Biochemist: Which surface of this TetR/AcrR family transcriptional regulator from Alphaproteobacteria does the 75-residue minibinder cover?

The target is MTRPKQSSGNAAKPDEAAPGPRRTLTRDDWVAAARKVLEKRGIAEVKIDRLARQLKVTRGSFYFHFSSLKDLHNDLLEEWRRSNCAPFQAMRDLEVVDGVQFFSDIVHVWVDEKPFSPKLDLAVRDWARTSRELDREVTAIDELRIALLVRSFDAMGYGPAESIVRARITYFHQIGQYALSFKEDPMIRKCYQPLFGDVLLGPLAKSP

The starting binder is GRREELEMREIPIRFRMMFLIPNIEWLREEIAEREAAGEDGEDLRFLRRVLRKARRRLRELRRLRREVRRALAAL

Here is the predicted structure of the unmutated complex.
């Protein structure tokens, strides 16, 4: 028996060292660990050695599940596409029957956070600063999200320019809620939410 | 025409109610949880004041909406 311990990271199977049960890592375990690092520290800190230390395994264990760091990056982007992009993409071809309801449907993707993740969205936006292909995806989803909001205000009867401005204010406010990291008591934030509608639309129209 | 003008007036009312109604439900639940936990302090008094104001606002929005809908029905 030559090996001290286990051949962690060796390909064929987890081994051997014969102690009590060891947690066998899955591909999803690596992706989850990488996502936490991505969200907290950015893509540059998503490194095989860092993840191996955090998961208490060897660098070789990574290569059992992934052919490269880029392979892991692609899994992270697929999570972002599924959770943060697909809900809006599913709305692209819907007919707007009721602008107020359509607005509500859009906003609920963000505020329900099921599956949308604000931290993942910001991390991918930062990552896109060093990837031209990813920048095009982030730009496209930003344009779609704003276009959906424009359609809701247009269906409410606002003119084209006014719909664009109201949509941008809504979206920029949403991004700012996640990006600024300022601490606000969640109770206070909930109490302010109805005022957003008042400010965004302005005074109610007077009777003729 | 007149119908379209009245329909446009209902939109901002419904938009405000869309934020306000879920907020009132959240306030009722939050207050109930804190009362059940025995809380009795300035935070709970603040929530109660906010809930009272929100309920008054919802009544006013409902009144305004009824006026618009009555005018629509008269066309």

Structural biologist: A largely hydrophobic surface that includes target Val100, Phe103, Met156 and much of the helix and loop from Met187 to Pro208. The binder's first helix makes most of the contacts, with support from its second. Every structure and outcome here is computed, with no binding measurements behind it.

Biochemist: What happens with p.Asp43Asn, in the second helix?

Structural biologist: The candidate scores level with the starting design, which remains the incumbent. Binder Asp43 only grazes target Met187, and the neutral amide finds no lasting partner, so this charge seems dispensable.

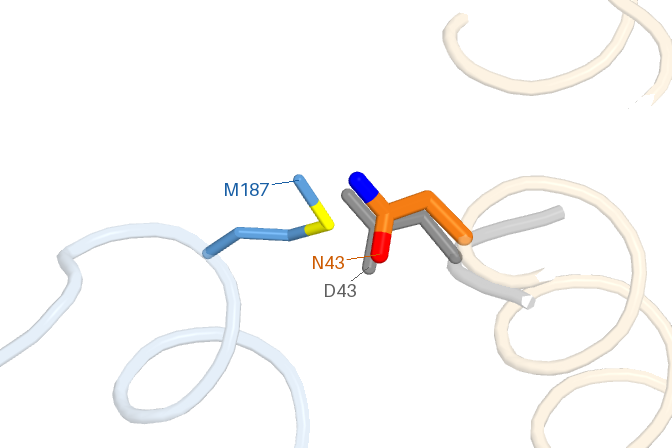
The p.Asp43Asn edit near target Met187, with the old side chain gray, the new one orange and the target blue. The close-ups each come from a single predicted structure, whose polar contacts are dashed; some don't hold up in repeat predictions, and the text doesn't count them.

Biochemist: And p.Arg55Gln, farther along that helix?

Structural biologist: Predicted binding is essentially unchanged, so the edit is left behind. Neither arginine nor glutamine holds a contact with the target from there.

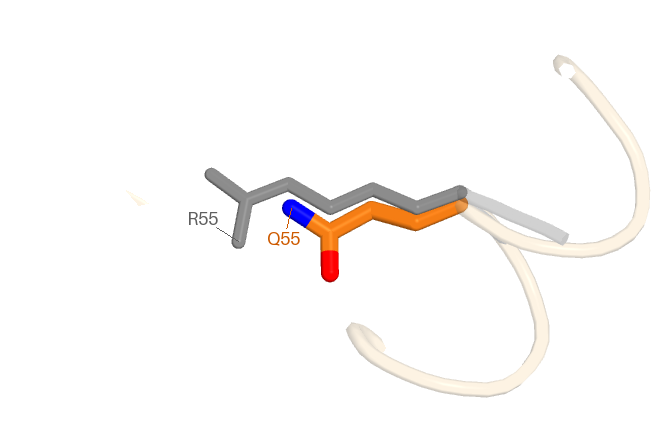
The p.Arg55Gln edit, with no target residue close enough to draw.

Biochemist: How about p.Arg16Ile, in the first helix?

Structural biologist: It is predicted to bind more weakly. Binder Arg16 forms a salt bridge with target Asp198, hydrogen-bonds to the Gly202 backbone and rests against Leu204. Isoleucine still touches Asp198 but can make neither polar bond, which probably explains the loss.

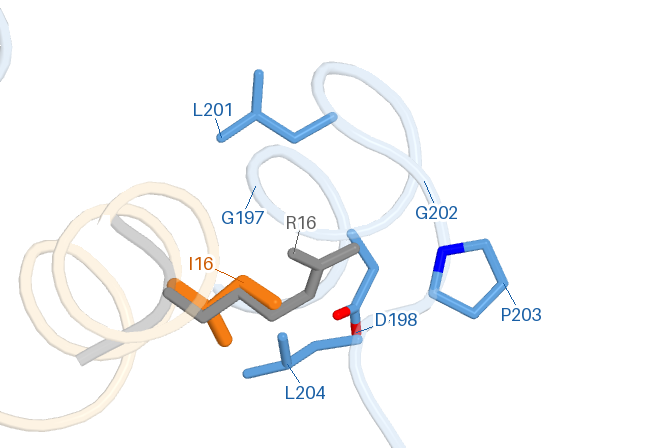
The p.Arg16Ile edit with target Asp198, Gly202 and Leu204.

Biochemist: What does p.Arg16His do?

Structural biologist: The modelled interaction gets weaker, so arginine stays. Histidine hydrogen-bonds to target Asp198 and touches Gly197 and Leu204, but the salt bridge and the Gly202 bond are gone. A shorter, mostly neutral side chain apparently cannot do both jobs.

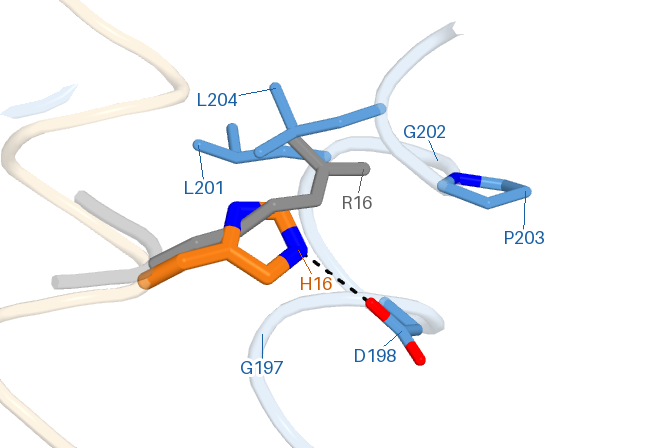
The p.Arg16His edit with target Gly197, Asp198, Gly202 and Leu204.

Biochemist: And p.Arg9Tyr, earlier in that helix?

Structural biologist: This candidate is predicted to bind more tightly and becomes the incumbent. Arginine meets only target Pro208, whereas tyrosine lies against Ala205, Ser207 and Pro208. Binder Leu6 and Ile13 also gain contacts with that loop, suggesting that the broad ring helps settle it against the helix.

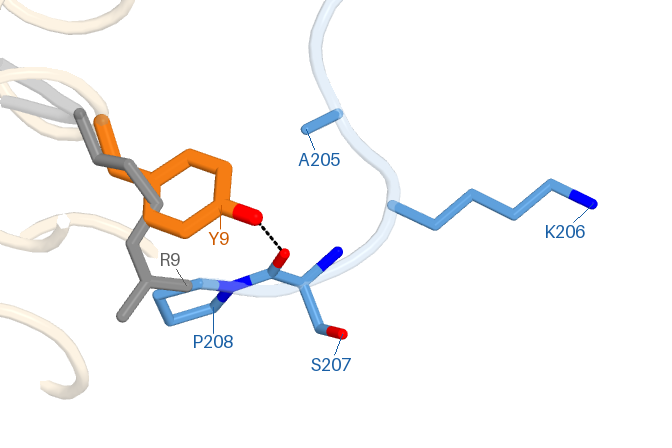
The p.Arg9Tyr edit beside target Ala205, Ser207 and Pro208.

Biochemist: What comes of p.Phe19Glu?

Structural biologist: It scores far below the incumbent. Binder Phe19, midway along the first helix, sits against target Pro194, Phe196 and Gly197. With glutamate the binder cannot be placed reliably, so there are no new contacts to interpret. Putting a charge on that nonpolar patch is the likely problem.

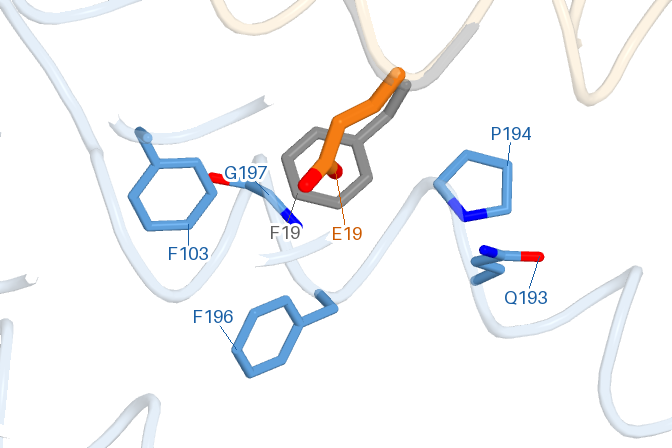
The p.Phe19Glu edit with target Pro194, Phe196 and Gly197.

Biochemist: What about p.Leu64Met, in the second helix?

Structural biologist: It scores about the same, and leucine stays. Leucine brushes target Leu204 and Lys206. Methionine settles onto Leu204, but binder Ile13 loses its contact with that same residue, so one contact may simply replace another.

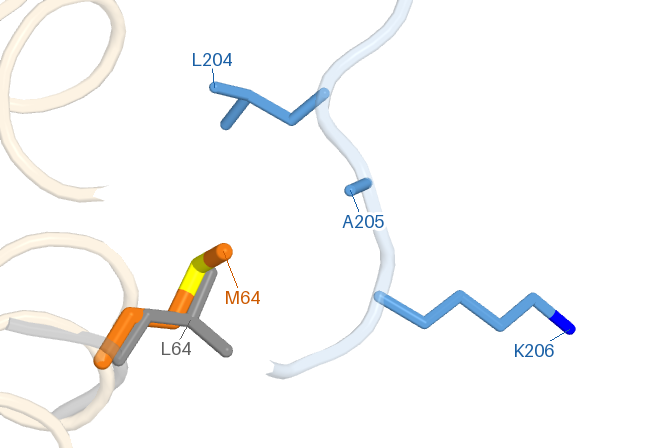
The p.Leu64Met edit near target Leu204 and Lys206.

Biochemist: How does p.Arg16Val fare?

Structural biologist: The modelled interaction gets much weaker, and no trustworthy arrangement of the complex emerges. Valine's side chain cannot reproduce arginine's bonds to target Asp198 and Gly202, and it suits helices poorly. Isoleucine is also branched and nonpolar, though, so the size of this drop is not fully explained.

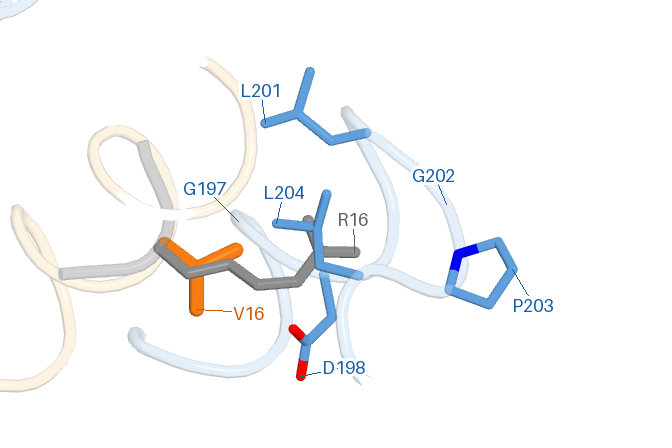
The p.Arg16Val edit with target Asp198, Gly202 and Leu204.

Biochemist: And p.Pro12Glu, within the first helix?

Structural biologist: It is predicted to bind much more tightly, and joins Tyr9 in a new incumbent. Proline touches target Leu204, while glutamate hydrogen-bonds to Tyr158 and lies against Leu201. Binder Met8, Phe15 and Arg16 pick up contacts with target Tyr158, Phe153 and Leu201, respectively. Both the new bond and the removal of a helix-straining proline could contribute.

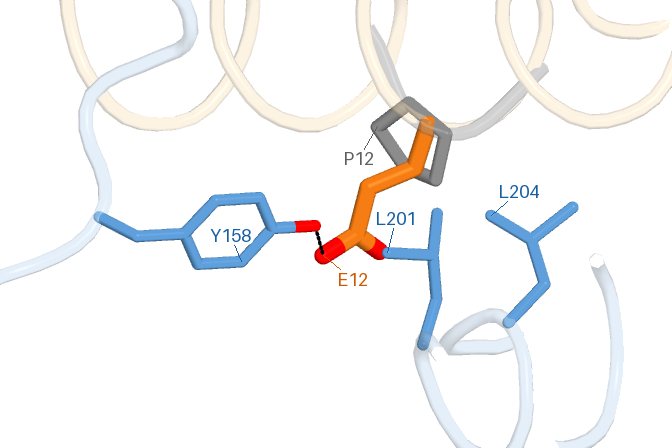
The p.Pro12Glu edit among target Tyr158, Leu201 and Leu204.

Biochemist: What happens there with p.Glu12Asp?

Structural biologist: That candidate scores far below the incumbent. Aspartate touches target Leu204 instead of engaging Tyr158 and Leu201, and binder Phe15 loses target Gly197. The charge is the same but the side chain is one methylene shorter, so reach appears to matter, perhaps along with glutamate's greater preference for helices.

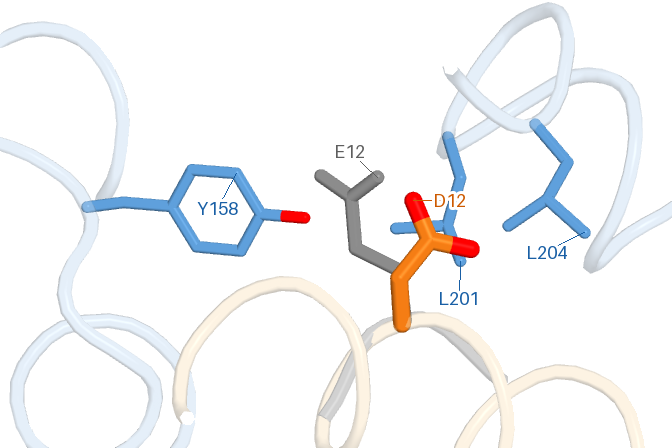
The p.Glu12Asp edit among target Tyr158, Leu201 and Leu204.

Biochemist: And p.Met8Gln, one turn away?

Structural biologist: Predicted binding holds steady, and methionine is retained. It lies over target Gly157 and Tyr158, whereas glutamine keeps Gly157 and hydrogen-bonds to the Met156 backbone. That looks like an even trade of packing for a polar bond.

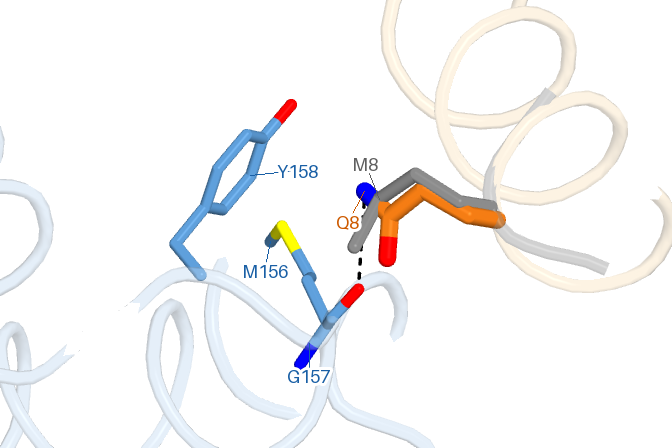
The p.Met8Gln edit beside target Met156, Gly157 and Tyr158.

Biochemist: What about p.Met8Phe?

Structural biologist: It is predicted to bind more weakly. The ring adds target Met156 to methionine's contacts, but binder Glu12 loses its hydrogen bond to target Tyr158. A rigid, bulky group may disturb its neighbour where flexible methionine and glutamine do not.

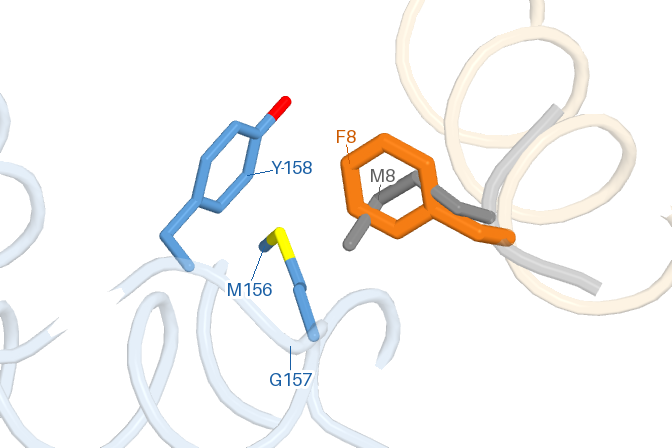
The p.Met8Phe edit beside target Met156, Gly157 and Tyr158.

Biochemist: How does p.Leu47Phe do, in the second helix?

Structural biologist: It scores on a par with the incumbent and is not kept. Phenylalanine retains leucine's contact with target Met187 and adds Cys191, but binder Asp43 and Phe46 both lose Met187, possibly cancelling the gain.

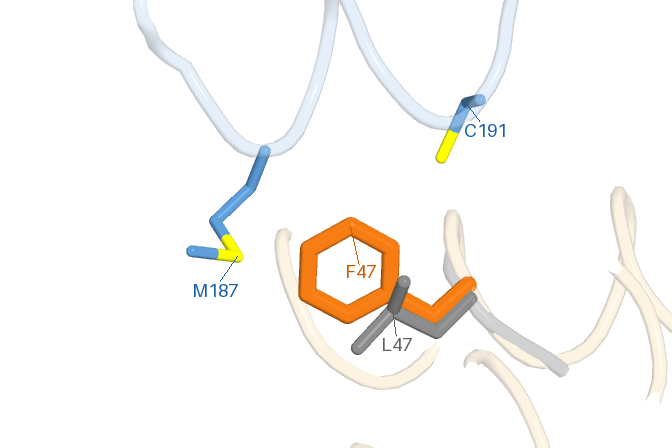
The p.Leu47Phe edit with target Met187 and Cys191.

Biochemist: And p.Phe15Asn, in the first?

Structural biologist: The modelled interaction gets far weaker. Binder Phe15 fills a hydrophobic site made of target Phe103, Phe153, Met156, Gly197, Leu200 and Leu201. Asparagine reaches only Val100 and Met156, bonding to the latter's backbone, and the link from binder Glu12 to target Tyr158 disappears too. The small amide presumably leaves that site underfilled.

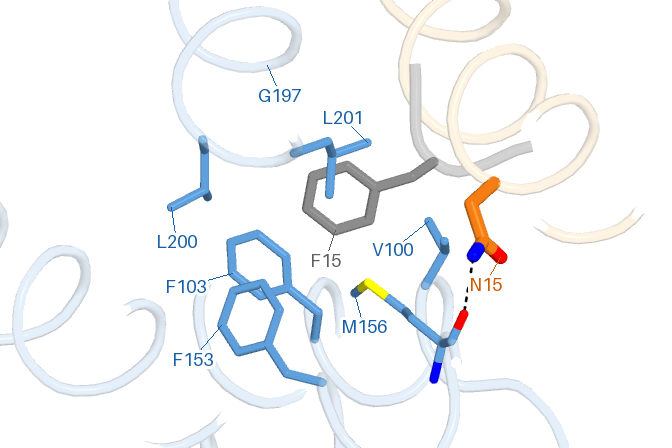
The p.Phe15Asn edit among target Phe103, Phe153, Met156, Leu200 and Leu201.

Biochemist: What does p.Asp43Arg give?

Structural biologist: No appreciable change in predicted binding, so aspartate stays. Both side chains touch target Met187, and arginine adds a salt bridge to target Asp185. Competition from water may leave such a peripheral pair worth little.

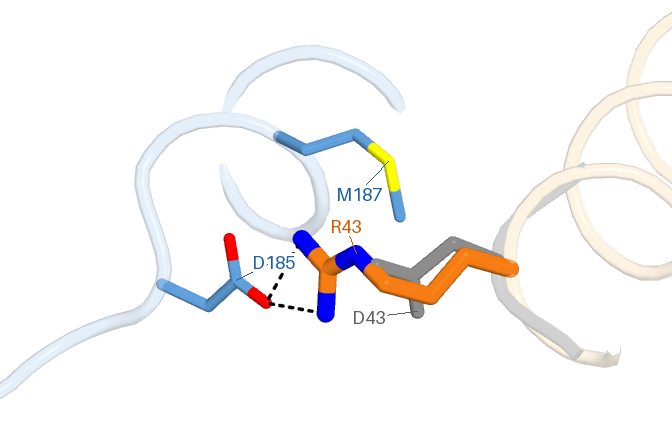
The p.Asp43Arg edit near target Asp185 and Met187.

Biochemist: And p.Tyr9Glu?

Structural biologist: It scores below the incumbent. There, binder Tyr9 rests on target Leu204, Ala205 and Pro208 and hydrogen-bonds to the Ala205 backbone. Glutamate touches only target Lys206. Since arginine also trails tyrosine, this loop seems to prefer a ring to either charge.

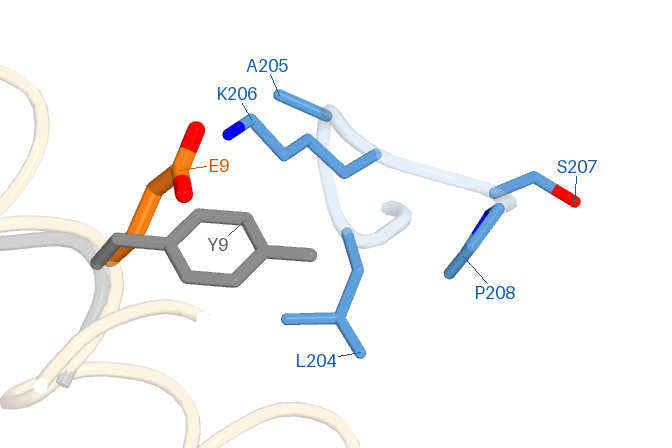
The p.Tyr9Glu edit along target Leu204, Ala205, Lys206 and Pro208.

Biochemist: Which design comes out best overall?

Structural biologist: The one carrying p.Arg9Tyr+p.Pro12Glu. It is predicted to bind much more tightly than the start, and its interface is modelled with confidence.

Its sequence is GRREELEMYEIEIRFRMMFLIPNIEWLREEIAEREAAGEDGEDLRFLRRVLRKARRRLRELRRLRREVRRALAAL

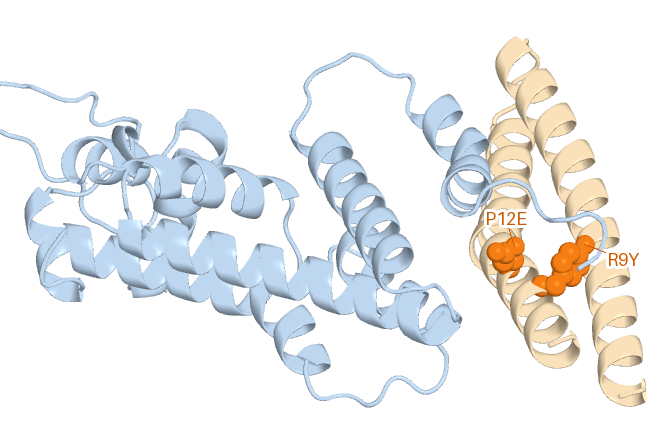
The whole final complex, with the target pale blue, the binder pale orange and the side chains from p.Arg9Tyr+p.Pro12Glu as orange spheres.

Biochemist: So what does this target want from a binder?

Structural biologist: The predictions favor a first helix with large hydrophobic side chains at its centre: binder Phe15 in the site around target Phe103 and Leu200, and binder Phe19 against target Pro194 and Phe196. Beside them, they favor polar groups with enough reach, namely binder Glu12 for target Tyr158 and binder Arg16 for target Asp198 and the Gly202 backbone. Binder Tyr9 supplies a flat face for the target's terminal loop.

They disfavor swapping those phenylalanines for small polar or charged residues, replacing Arg16 with shorter side chains, proline or aspartate at binder position 12, a charge at 9, and a bulky ring at 8. The second-helix edits tried make little difference, even when they add a contact, so judge each new contact together with what it costs its neighbours.